Student: What is the target?

Tutor: It is a STAS domain-containing protein from Betaproteobacteria, possibly just one domain of it. The site is mostly helical, with some loop residues, and mixes hydrophobic, polar and charged side chains.

Student: Here is the target sequence: MPITHSINNELCTISISGEISLYTAKLTQEALLELLQSEKKINLDLSEVHEIDSAGIQLLISLKKYAYAKDIALQFHGHSQCVLDVIDLYNIAAELGDPLVLTQR

And here is the starting design, a 92-residue minibinder: MSKKRRKRLKKLKKLMLKIISKASDNDSDLAELKKLIDEADDPEEFEKLARFLFSMFLEILAEKDFDDESIEFNEKLDKLKEKVRELLEEEQ

Structure prediction before any mutation:
Amino acid sequence: MPITHSINNELCTISISGEISLYTAKLTQEALLELLQSEKKINLDLSEVHEIDSAGIQLLISLKKYAYAKDIALQFHGHSQCVLDVIDLYNIAAELGDPLVLTQR
Amino acid sequence: MSKKRRKRLKKLKKLMLKIISKASDNDSDLAELKKLIDEADDPEEFEKLARFLFSMFLEILAEKDFDDESIEFNEKLDKLKEKVRELLEEEQ
């Protein structure tokens, strides 16, 4: 499960590709928390996430809670269809939906 | 609703009650949730209740580390999710 990041004009964009699931969630969390500690404004790009389960959703909610507690501006962007489907099934759009994602461009 | 679909709904209710009992420290909370589950007589009502409970459980889990207990609970949630999806897909 690859994680990449780039910084452009004070914004750190983190991209996760592949699977966010029970098998990868702890390592993914550890890597993302390190990046969140070094930056104050972060976009997490979910457009290349092709599989996610309840552990992946737990991870995303925990990141948002962590960022809030640390005054880090964390936003989720580019939700893939599989992520949107799981968010809808688990009824957590208020926590993980980005308002701009719901307005198709 | 077919007999096969009704039997599957009954099994799903039992699975949901098992998950709730592991997440709840309070018997009165379990009794209230059991009543709501028993009263959900069609798949759409059950699905709405299941989605509400999924979101509640995930919010609780998000406060915890990924330990063996959390992993086991996640596995049960994913199993319940797949069974709910199967129930809804059989609706013709």

How does it sit on the site?

Tutor: Its helices 3 and 4 and the loop between them cover a surface that includes the target's Leu22, Ser54, Gln58, Lys65 and Tyr90. All structures and binding effects here are computed, not measured. Each step is compared with the best design so far, the reference.

Student: The first step is Asp78→Asn, in binder helix 4. What happens?

Tutor: The modelled interaction gets stronger, and this becomes the reference. Asp78 hydrogen-bonds to the target's Ser54 and Tyr90, but sits near its negatively charged Asp53. Neutral asparagine gives up the Tyr90 bond, keeps Ser54 and bonds to Asp53 itself. Turning a repulsion into a hydrogen bond probably explains the gain.

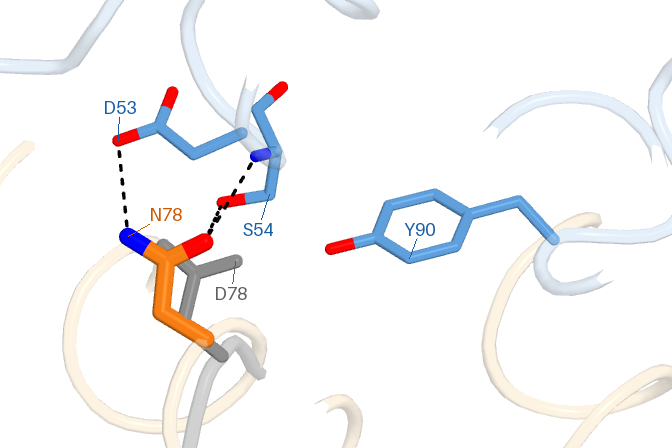
Asp78→Asn beside the target's Asp53, Ser54 and Tyr90, with the old side chain gray, the new one orange and target residues blue. These views use one predicted model apiece and draw its polar contacts as dashes; the text counts only contacts that most of the models share.

Student: What about Leu9→Met in helix 1, with Phe54→Leu in helix 3?

Tutor: The pair is predicted to weaken binding, so the reference stays. Position 9 has no lasting target contact either way. Phe54 rests against the target's Leu89 and Tyr90, while leucine reaches only Tyr90. The binder's Glu59 and Glu63 also lose their salt bridges to the target's Lys65. Neither mutation can be singled out.

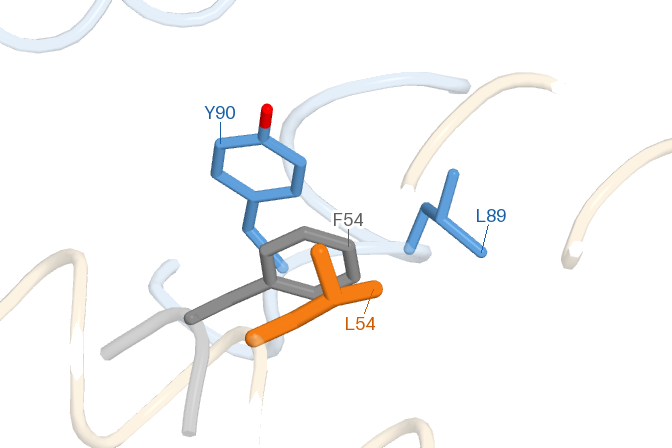
Phe54→Leu with the target's Leu89 and Tyr90.

Student: And Ile71→Ala, in helix 4?

Tutor: The modelled interaction gets much weaker, and the mutation is dropped. Ile71 lies against the target's Leu22; with alanine, the binder has no reliable placement. A methyl group is probably too small to maintain that hydrophobic contact.

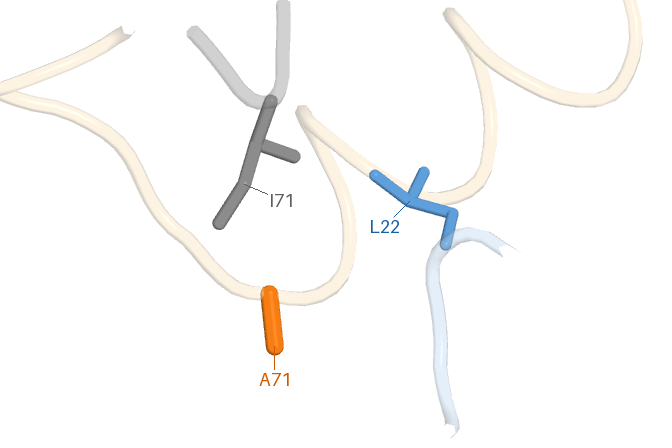
Ile71→Ala laid onto the earlier design's pose, near the target's Leu22.

Student: How does Ile71→His fare?

Tutor: This too is expected to be a much weaker binder, so isoleucine stays. Again no dependable pose emerges. Histidine has bulk but is flat and polar, which suggests that the target's Leu22 needs a suitably shaped hydrophobic partner.

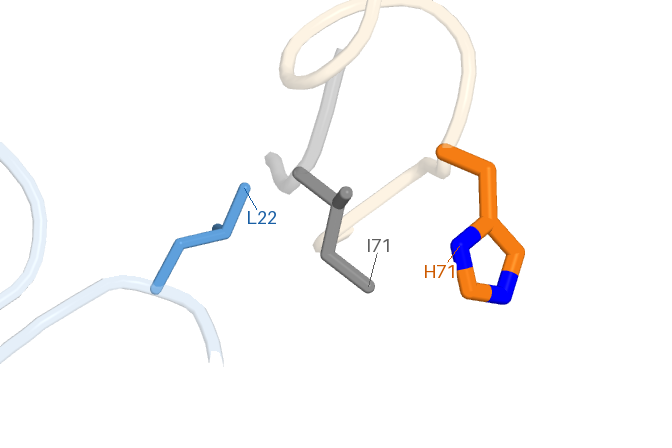
Ile71→His laid onto the earlier design's pose, near the target's Leu22.

Student: What does Asn74→Gln do, further along helix 4?

Tutor: It is predicted to weaken binding sharply and is discarded. Asn74 nestles against the target's Ser54 and Ala55, hydrogen-bonding to Ser54, Gln58 and the Ala55 backbone. Glutamine leaves the pose uncertain. It offers the same amide one carbon further out, so this spot probably demands a precise reach.

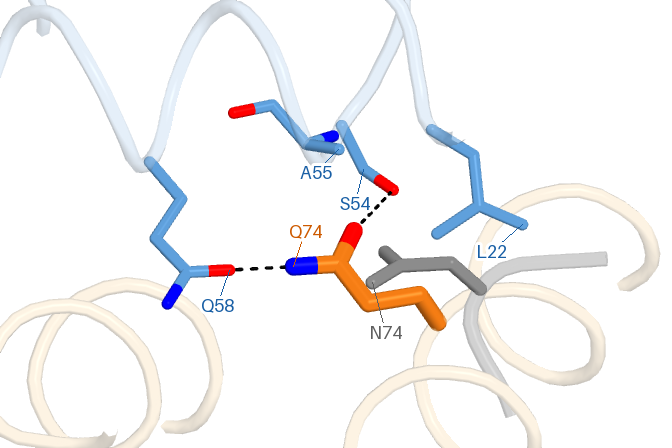
Asn74→Gln with the target's Leu22, Ser54, Ala55 and Gln58.

Student: And Phe66→Leu, in the binder's loop?

Tutor: Predicted binding is essentially unchanged, and the reference keeps phenylalanine. The ring touches the target's Ala25, Gln29, Ala55, Gln58 and Leu59. Leucine loses Ala55 and Leu59 but holds the rest, so a smaller hydrophobic group seems adequate.

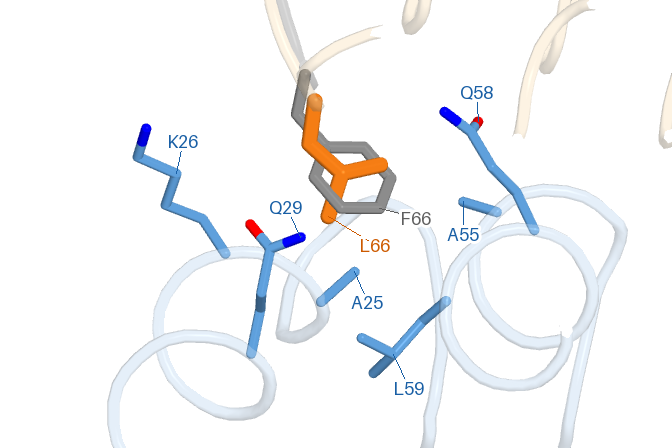
Phe66→Leu with the target's Ala25, Lys26, Gln29, Ala55, Gln58 and Leu59.

Student: What comes of Leu58→Ile in helix 3, plus Asn78→Met?

Tutor: The modelled interaction becomes far weaker, and neither is kept. In the reference, Leu58 meets the target's Ile57 and Tyr90, while Asn78 bonds to its Asp53 and Ser54. The variant cannot be placed with confidence. Methionine cannot replace those side-chain hydrogen bonds, a plausible cause, but isoleucine's different shape may also matter.

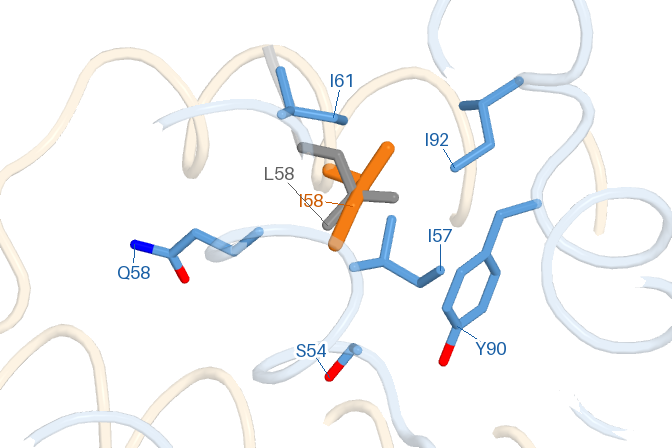
Leu58→Ile with the target's Ser54, Ile57, Gln58, Ile61, Tyr90 and Ile92.

Student: How about Arg51→Val in helix 3, with Arg85→Gln in helix 4?

Tutor: That variant is expected to be a weaker binder and is set aside. Arg51 forms a salt bridge and a backbone hydrogen bond with the target's Asp88, and touches Leu89 and Asn91. Valine retains only Leu89. At binder position 85, glutamine loses arginine's contact with that same leucine. Either loss could contribute.

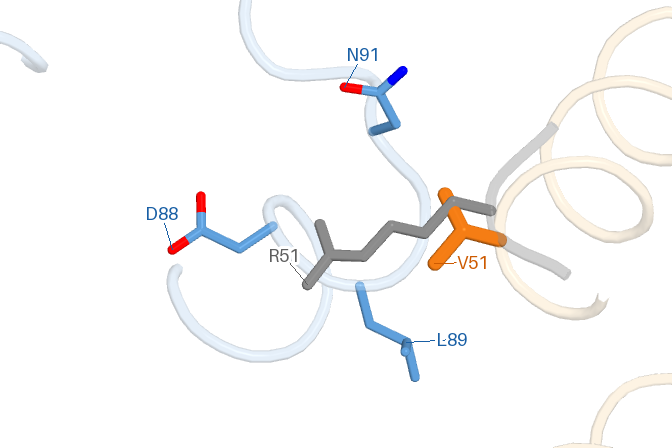
Arg51→Val with the target's Asp88, Leu89 and Asn91.

Student: What about Glu63→Asp, in helix 3?

Tutor: The modelled interaction holds about steady, so Glu63 remains. Both acids form a salt bridge with the target's Lys65, whose flexible side chain can presumably accommodate either length.

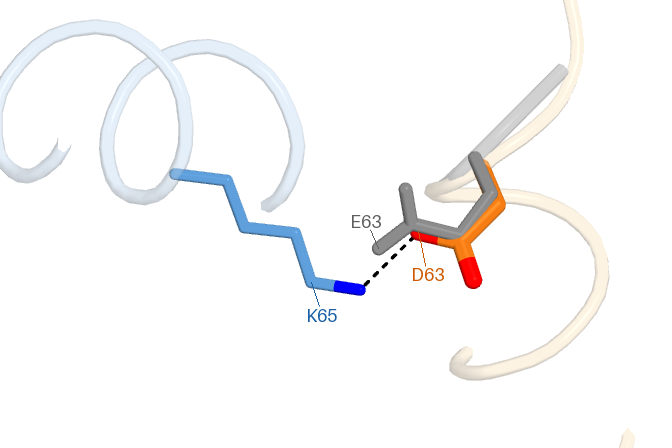
Glu63→Asp with the target's Lys65.

Student: And Phe54→Met?

Tutor: It is predicted to strengthen binding and becomes the reference. Methionine keeps the contact with the target's Tyr90 but loses Leu89. Elsewhere, the binder's Glu59, Glu63 and Phe66 gain packing against the target's Ile92, Lys65 and Lys26, respectively. A flexible side chain may let the binder settle differently, though the local contacts alone don't explain the gain.

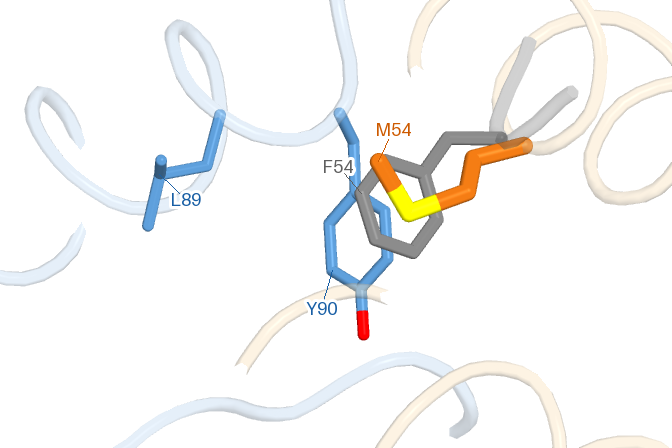
Phe54→Met with the target's Leu89 and Tyr90.

Student: What happens with Leu58→Val?

Tutor: The modelled interaction gets stronger, making this the reference. Leucine touches the target's Ser54, Ile57, Gln58 and Tyr90; valine trades Ser54 for the hydrophobic Ile61. The binder's Arg51 also gains a hydrogen bond to the target's Leu89 backbone, although some bonds to Ser54 disappear. The compact side chain may seat helix 3 more snugly.

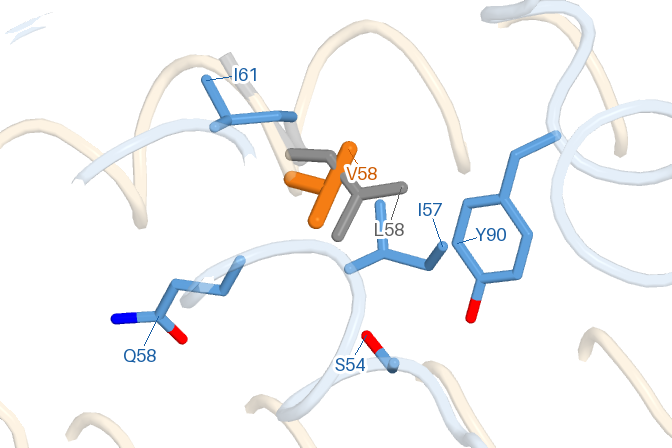
Leu58→Val with the target's Ser54, Ile57, Gln58, Ile61 and Tyr90.

Student: And Arg51→Lys?

Tutor: Lysine is predicted to weaken binding, so arginine stays. Arg51 now hydrogen-bonds to the backbone of the target's Asp88 and Leu89, whereas lysine merely leans on Leu89. The charge is the same, so arginine's broad, hydrogen-donating guanidinium group is probably what counts.

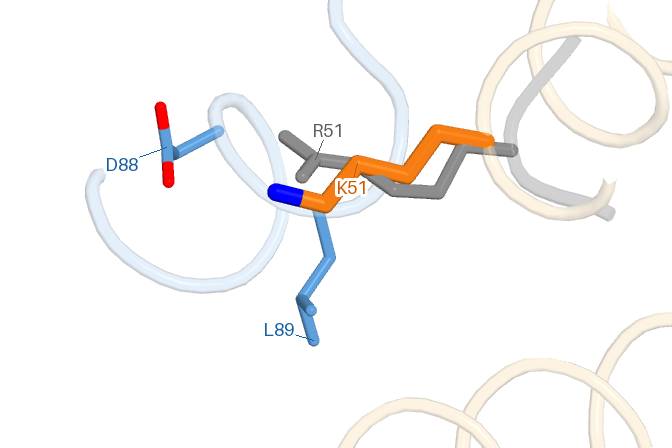
Arg51→Lys with the target's Asp88 and Leu89.

Student: What does Glu75→Arg do, in helix 4?

Tutor: It leaves predicted binding about where it was and isn't adopted. Both side chains lie against the target's Leu22. That contact likely uses their carbon stems, making the charge at the tip unimportant.

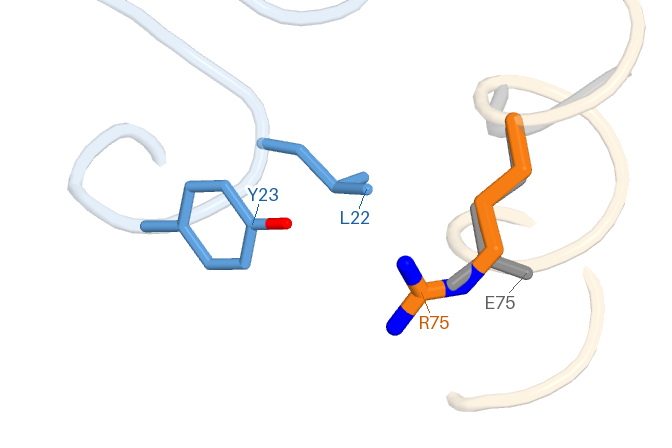
Glu75→Arg with the target's Leu22 and Tyr23.

Student: How does Ala62→Thr fare, in helix 3?

Tutor: A weaker binder is expected, and alanine is retained. Ala62 fits against the target's Ile61 and Ser62. Threonine keeps Ile61, swaps Ser62 for Gln58 and hydrogen-bonds to Lys65, while the binder's Glu63 stops packing against that lysine. The new bond evidently doesn't compensate, perhaps because the branched side chain crowds a tight spot.

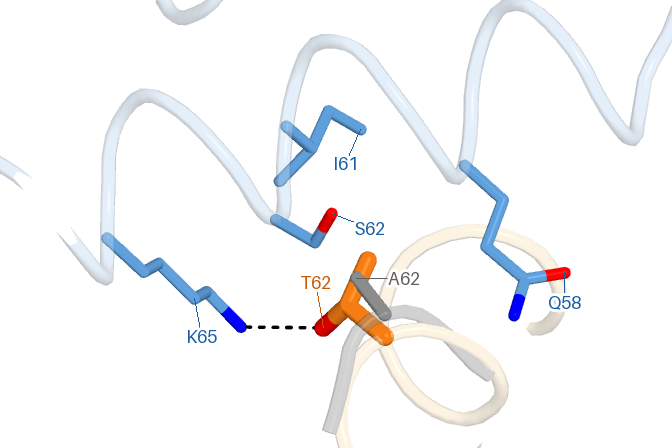
Ala62→Thr with the target's Gln58, Ile61, Ser62 and Lys65.

Student: And Asn74→Ser together with Glu75→Gln?

Tutor: The modelled interaction gets weaker, so the reference stands. Serine still bonds to the target's Gln58 but loses asparagine's packing and hydrogen bonds at Ser54 and Ala55. Gln75 touches the target's Leu22 just as glutamate does. That makes the short serine the likelier cause, though it isn't tested alone.

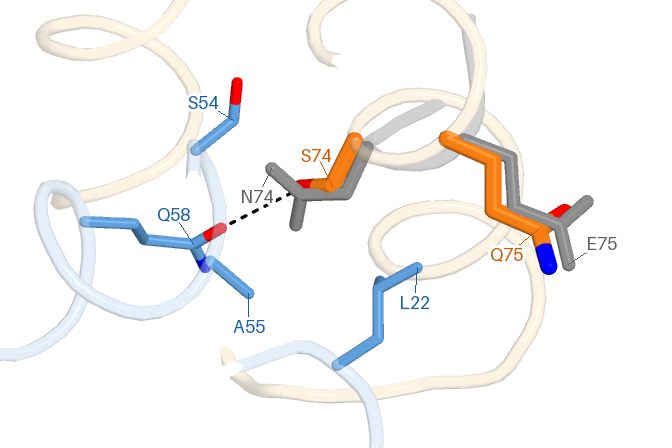
Asn74→Ser and Glu75→Gln with the target's Leu22, Ser54, Ala55 and Gln58.

Student: What about Met54→Leu with its neighbour Ser55→Arg?

Tutor: Together they are predicted to strengthen binding, and both enter the reference. Leucine keeps methionine's contact with the target's Tyr90 but not Leu89. Ser55 only grazes Tyr90, whereas arginine reaches the target's Asn91 backbone with a hydrogen bond. The binder's Lys81 also gains contact with the target's Asp53, while Glu59 loses its bridge to Lys65. Arginine's reach is an appealing explanation, but the credit belongs to the pair. Leucine at 54 has now appeared in both a losing and a winning combination.

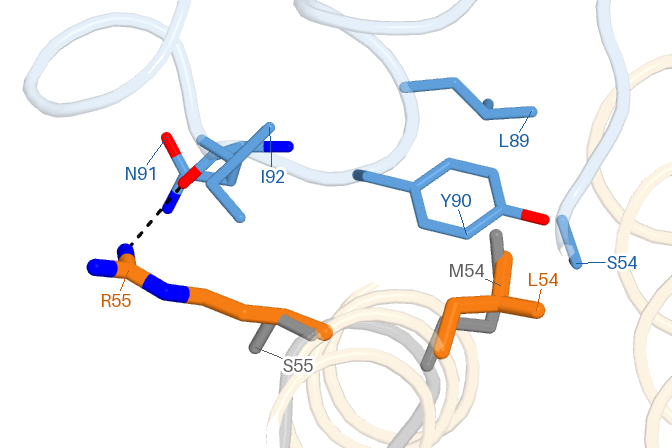
Met54→Leu and Ser55→Arg with the target's Ser54, Leu89, Tyr90, Asn91 and Ile92.

Student: And Phe66→Asn with Asn78→Thr?

Tutor: This is expected to be a far weaker binder, and both are dropped. No trustworthy pose remains. Polar asparagine probably suits Phe66's patch around the target's Ala25 and Leu59 poorly, and threonine may not reproduce Asn78's bonds to the target's Asp53 and Ser54. Their effects can't be separated.

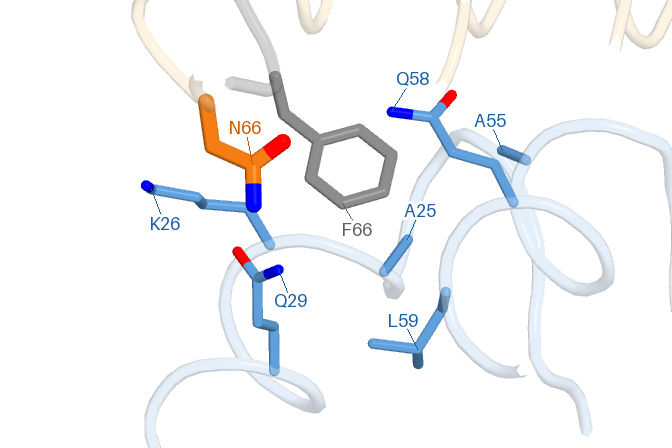
Phe66→Asn laid onto the earlier design's pose, with the target's Ala25, Lys26, Gln29, Ala55, Gln58 and Leu59.

Student: Which design is best overall?

Tutor: The one carrying Leu54, Arg55, Val58 and Asn78. It is expected to be a much stronger binder than the start, and its interface is predicted with confidence. Its sequence is: MSKKRRKRLKKLKKLMLKIISKASDNDSDLAELKKLIDEADDPEEFEKLARFLLRMFVEILAEKDFDDESIEFNEKLNKLKEKVRELLEEEQ

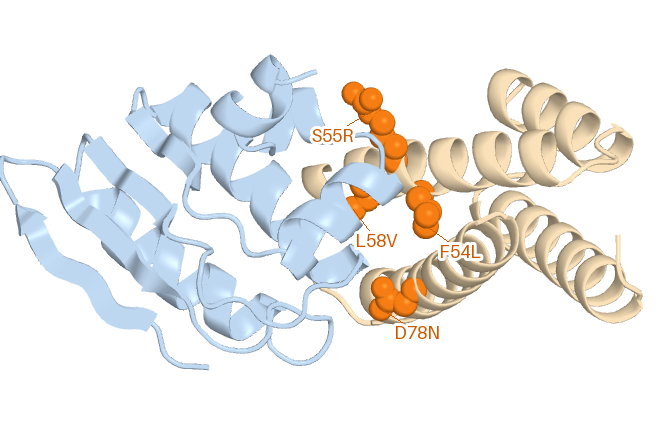
The whole final complex, with the target pale blue, the binder pale orange and side chains that differ from the start as orange spheres.

Student: So what does this target want from a binder?

Tutor: On helix 4, the predictions favor hydrophobic Ile71 against the target's Leu22, Asn74 beside its Ala55 and Gln58, and neutral Asn78 bonding to its Asp53 and Ser54. In the loop, phenylalanine or leucine serves at 66.

On helix 3, they favor compact Val58 against the target's Ile57, Ile61 and Tyr90, a small Ala62, and Arg51 bonding to the target's backbone at Asp88 and Leu89. Binder position 54 does well with methionine against Tyr90, or with leucine when Arg55 accompanies it. Either acid works at 63, and either charge at 75.

They argue against an acid facing the target's Asp53 and, on the binder, against alanine or histidine at 71, lysine at 51, threonine at 62 and changing the reach of Asn74.